Interviewer: The target is DNA-directed RNA polymerase subunit Rpo11: MKIEVLEDEDERLKIEVHDNLTLLNLLNENLWKQRGLDYAAYAQDHPYISKPVLVVKSRNPKKALLDAADRIVEDARDLRKQLERELKD

The starting nanobody, numbered sequentially along its chain, is: QVQLVESGGGLVQAGGSLRLSCAASGITLSDSMAGWYRQAPGKERELVAGIFGGGGRLYYADSVKGRFTISRDNAKNTVYLQMNSLKPEDTAVYYCAAQSLRGYGPRYWGQGTQVTVSS

Designer: All structures and binding outcomes here are computed rather than measured.

Interviewer: We begin with Q99→F in the nanobody's CDR3. The glutamine hydrogen-bonds to the target's N28 and W32 and packs against W32.

Designer: The prediction is a large loss, with no reliable pose. Phenylalanine is bulkier and cannot make those hydrogen bonds, which probably explains it. The starting design remains the parent, the best so far.

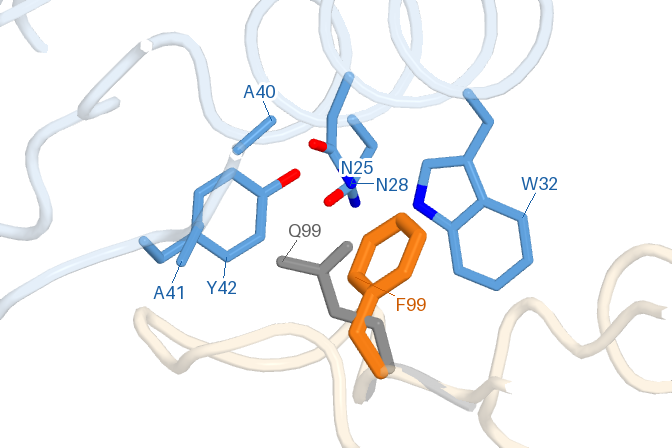
Q99→F near target N28 and W32, with the old side chain gray, the new one orange and target residues blue. The close-ups each come from a single predicted structure, whose polar contacts are dashed; the text follows the consensus of the predictions, so the two can differ.

Interviewer: What about G103→R in CDR3, where the glycine only grazes target Y42?

Designer: The modelled interaction gets stronger, and this becomes the parent. The arginine finds no consistent partner, so contacts don't explain the gain. Replacing a flexible glycine may steady the loop.

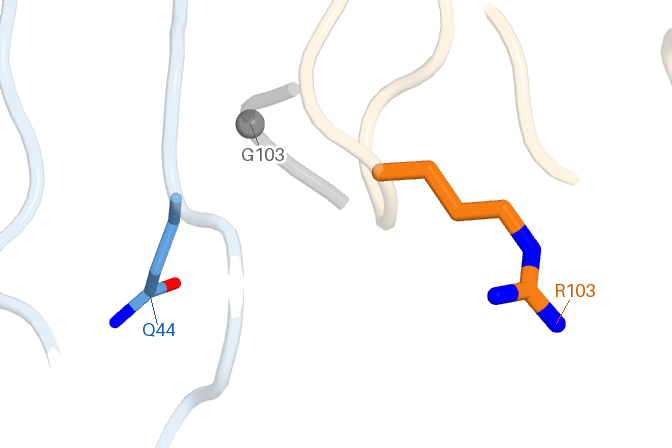
G103→R beside target Q44.

Interviewer: In CDR2, F52 rests against target E29 and W32. How does F52→Y fare?

Designer: It comes out far behind in the prediction, without a dependable pose. Only a hydroxyl is added, so the site may lack room or a partner for it. F52 stays.

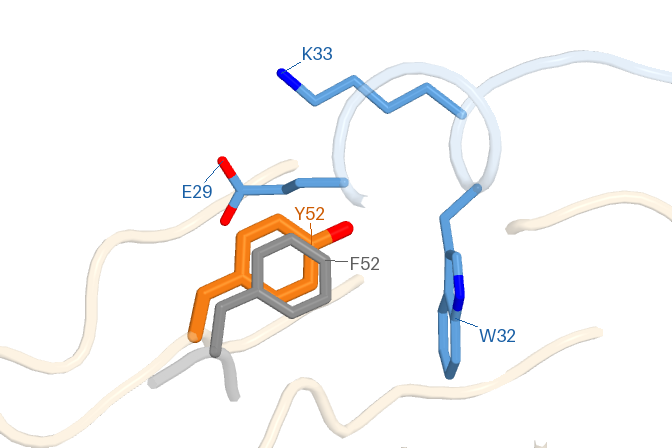
F52→Y with target E29, W32 and K33.

Interviewer: This step combines R57→N in CDR2 with A97→S and A98→S in CDR3. R57 forms a salt bridge with target E29, A97 packs against W32, and A98 brushes it.

Designer: That is a predicted loss, so the parent stands. The serines keep the alanines' contacts, but N57 has no steady partner. The missing salt bridge is a plausible cause, though the added polarity beside W32 could also contribute.

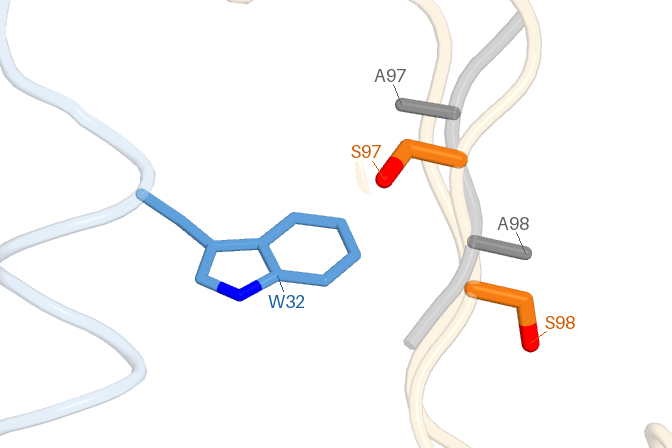
A97→S and A98→S beside target W32.

Interviewer: And G35→V in CDR1? The glycine makes only marginal contact with target W32.

Designer: The variant is far inferior by the score and has no convincing pose. Glycine probably leaves space for the tryptophan ring that a side chain would fill, so it is kept.

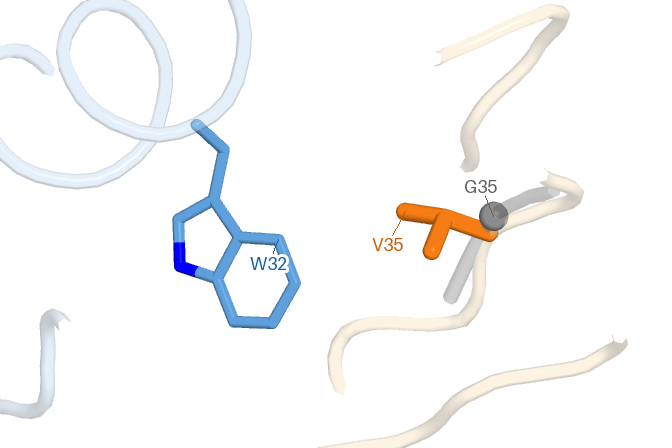
G35→V next to target W32.

Interviewer: Now L101→F, Y104→H and R107→G, all in CDR3. L101 grazes target N25, Y104 lies against A43, and R107 against W32.

Designer: The modelled interaction weakens, and none is carried forward. F101 just reaches Y42, H104 skims Y42 through Q44, and G107 brushes Y39 and A41. Losing firm packing at 104 and 107 may be the cost, but the effects can't be separated.

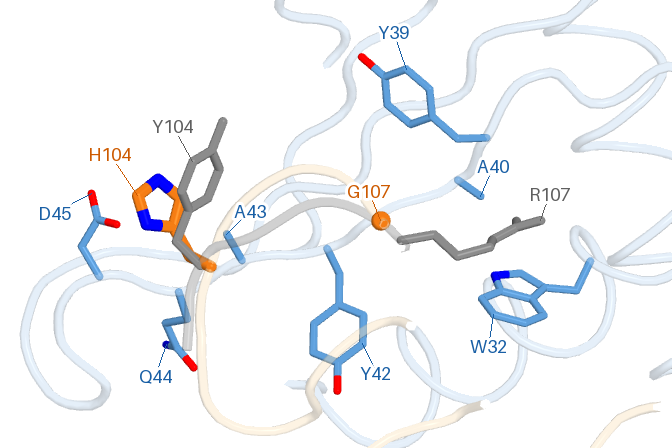
Y104→H and R107→G with target W32, Y39 and A43.

Interviewer: What happens with M33→N in CDR1, plus R102→L and R107→M in CDR3? M33 packs against target E29 and W32, R107 against W32, and R102 has no stable contact.

Designer: Together they give a predicted gain and form the new parent. N33 retains only W32, and L102 still has no partner. M107 packs against W32, L37 and Y39, a hydrophobic patch that should suit methionine. The binder's Q99 and W109 also gain hydrogen bonds to the target backbone, at A40 and D38 respectively. No single substitution can take the credit.

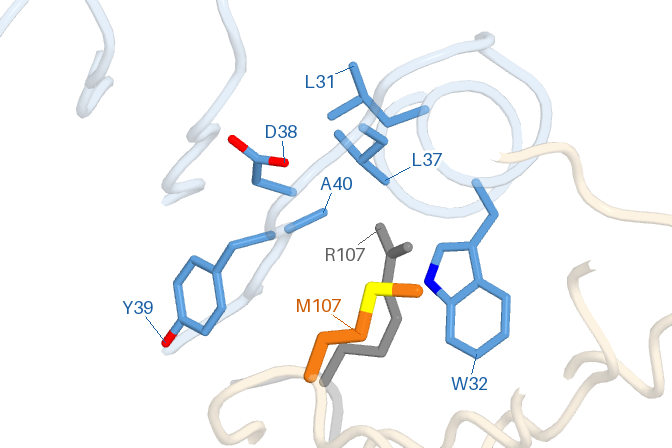
R107→M among target W32, L37 and Y39.

Interviewer: Take G35→N with R103→F. G35 brushes target W32, and R103 now lightly touches Y42, A43, Q44 and P47.

Designer: The pair falls far behind in the prediction, with no trustworthy pose, and is dropped. Given the valine result, crowding at 35 is the likelier cause, though F103 isn't cleared.

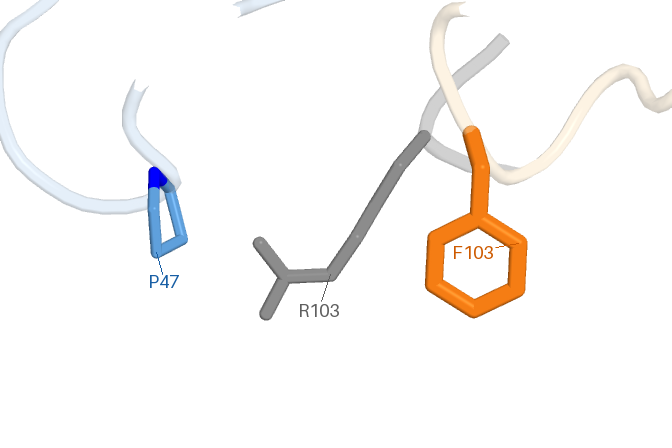
R103→F near target P47.

Interviewer: How about Y59→R in CDR2 with Y104→R? Y59 packs against target K33, and Y104 against A43.

Designer: The modelled interaction gets much weaker, and no pose is reliable. Both packing rings are gone, and one new positive charge would sit near K33. Either change could be responsible, and both tyrosines stay.

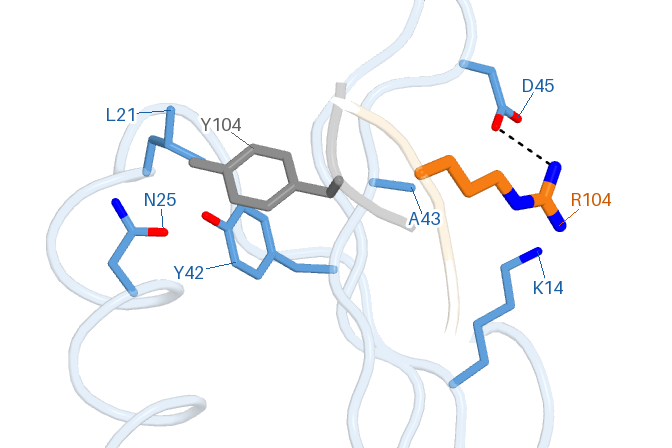
Y104→R near target Y42, A43 and D45.

Interviewer: The same tyrosines change in Y59→L and Y104→G, joined by M107→D. That methionine contacts target W32, L37 and Y39.

Designer: This set is rejected with a large predicted loss and no credible pose. Aspartate would put a charge in a hydrophobic patch, but both rings disappear as well, so the blame is uncertain.

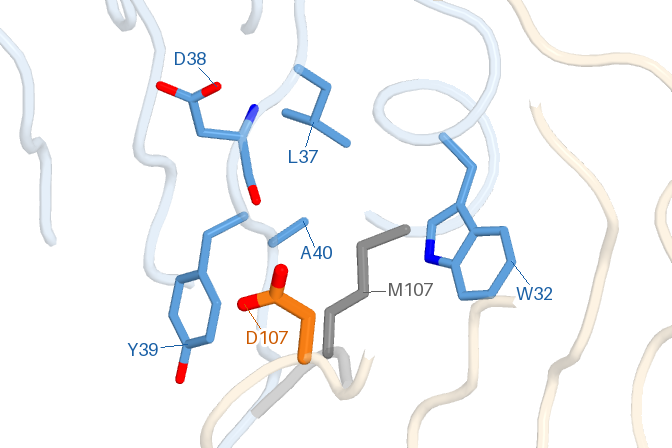
M107→D with target W32, L37 and Y39.

Interviewer: Consider Q99→E with R103→S. Q99 hydrogen-bonds to target N28, W32 and the A40 backbone, and packs against W32. R103 still only skims its neighbours.

Designer: By the score it is much inferior, so the parent holds. E99 keeps the bonds to N28 and W32 but loses the packing and the A40 bond. S103 has no steady contact, and the binder's E44 gains a salt bridge with target R59. Charged glutamate cannot donate a hydrogen bond to a backbone carbonyl as glutamine can, which may matter here.

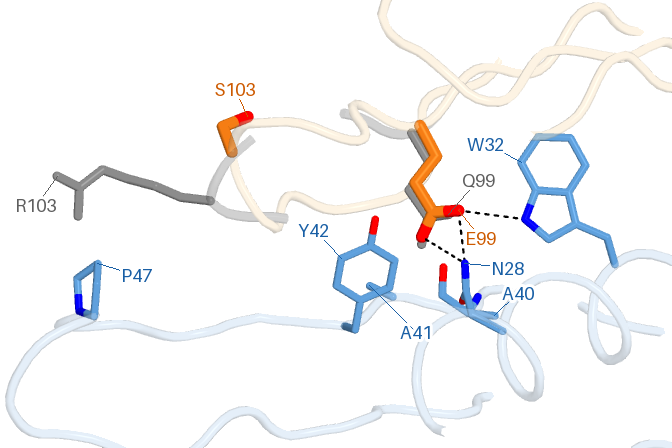
Q99→E and R103→S with target N28, W32, A40 and P47.

Interviewer: What do Y104→F and P106→A do? These CDR3 residues pack against target A43 and Y39, respectively.

Designer: They come out ahead in the prediction, and both enter the parent. Each keeps the same partner, so the contacts offer no explanation. Alanine may let the backbone settle better alongside the target's strand, or shedding the hydroxyl may help.

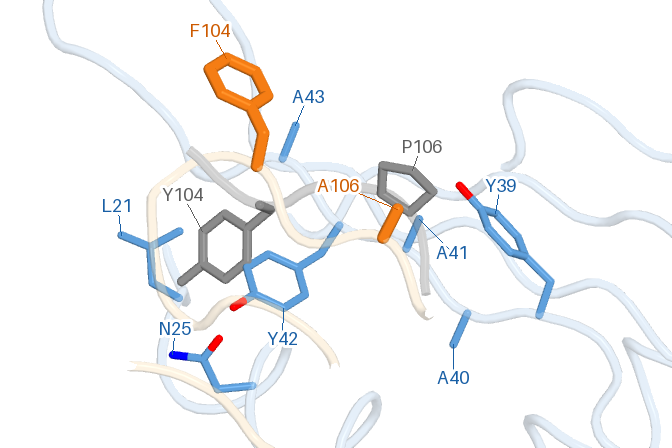
Y104→F and P106→A beside target Y39 and A43.

Interviewer: Then come Y59→V, Q99→V and G105→Y. Y59 leans on target K33, Q99 bonds to N28, W32 and A40, and G105 in CDR3 pairs backbone to backbone with Y42.

Designer: The predicted loss is large, no pose is dependable, and the parent is unchanged. Valine cannot reproduce the glutamine's bonds, tyrosine may crowd the backbone pairing, and the ring at 59 is lost. Any of these might suffice.

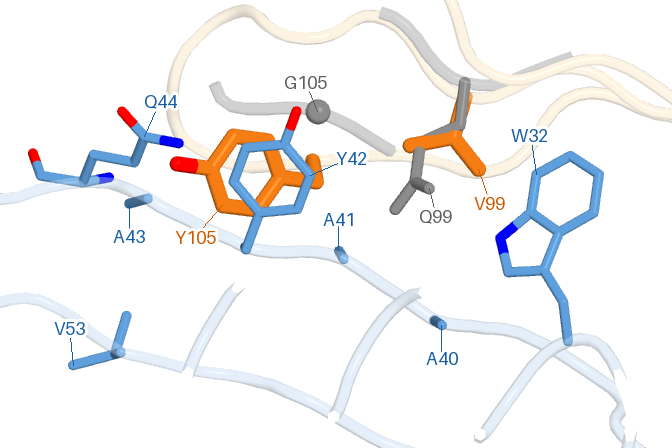
G105→Y and Q99→V with target W32, A40 and Y42.

Interviewer: What about A34→V in CDR1, where the alanine hardly reaches target W32?

Designer: The prediction is essentially level, so A34 stays. Valine touches W32 just as lightly, and the binder's L101 loses a backbone hydrogen bond to target Y42. The extra bulk probably points away from the interface.

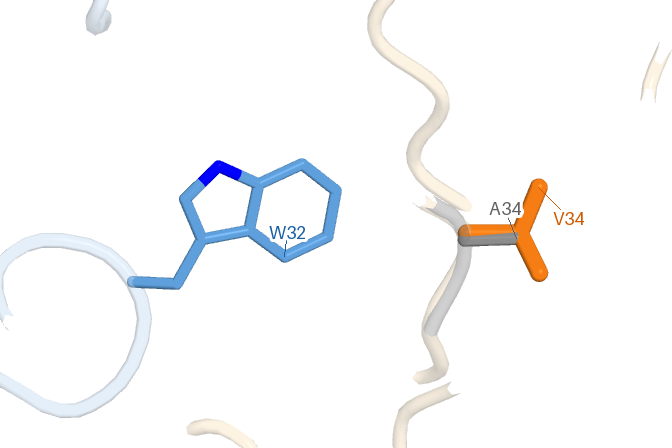
A34→V near target W32.

Interviewer: And A106→S, at the position resting on target Y39?

Designer: The modelled interaction hardly changes, and alanine is retained. Serine keeps the packing and adds a hydrogen bond to Y39, which may merely replace one to water.

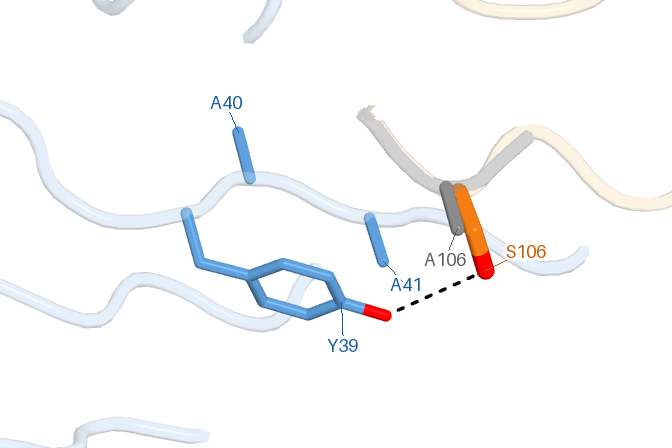
A106→S with target Y39, A40 and A41.

Interviewer: How does R103→S do alone? The arginine grazes target Y42, A43, Q44 and H46.

Designer: It roughly ties with the parent by the score, so R103 stays. S103 makes a backbone-to-backbone hydrogen bond with Q44. The positive charge seems unnecessary, and this points to Q99→E as the trouble in the earlier pair, although the parent has since changed.

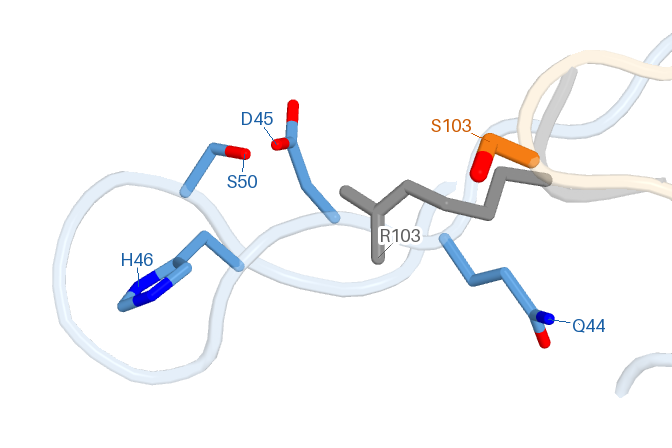
R103→S near target Q44, D45 and H46.

Interviewer: Which design is best overall?

Designer: The one carrying M33→N, R102→L, G103→R, Y104→F, P106→A and R107→M. It is far ahead of the start in the prediction, with moderate confidence in its interface: QVQLVESGGGLVQAGGSLRLSCAASGITLSDSNAGWYRQAPGKERELVAGIFGGGGRLYYADSVKGRFTISRDNAKNTVYLQMNSLKPEDTAVYYCAAQSLLRFGAMYWGQGTQVTVSS

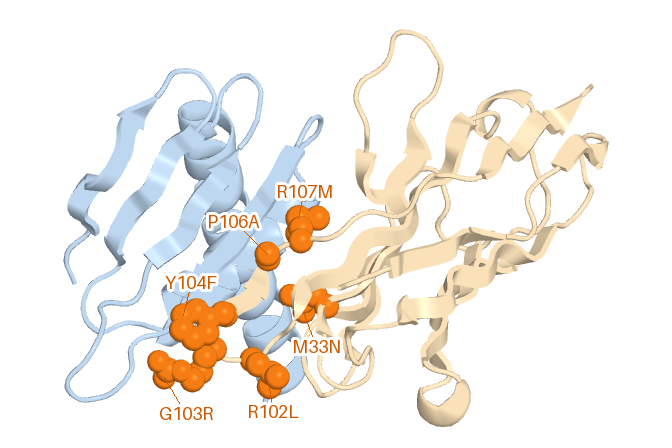
The final complex, with the target pale blue, the binder pale orange and the changed side chains as orange spheres.

Interviewer: What does this target want from a binder?

Designer: The predictions favor a close fit around the target's helical W32, supplied by the binder's N33, Y37, L47, F52, A97, Q99 and M107, with G35 apparently leaving room. They also favor backbone hydrogen bonds along the target's G36 to Y42 stretch, including those from binder R45, G105 and M107.

For side chains, they favor glutamine's neutral amide at 99, phenylalanine at 52 and a hydrophobic residue at 107, and they are compatible with alanine or serine at 106. Rings at 59 and 104 and the salt bridge from R57 to target E29 look worth keeping, though they changed only in combinations. The bridge from E46 to target R35 persists but is untested. Positions 34 and 103 show some tolerance. The changes to avoid, by these predictions, are a side chain at 35, a hydroxyl on the ring at 52, and replacements for Q99 that give up its hydrogen bonds.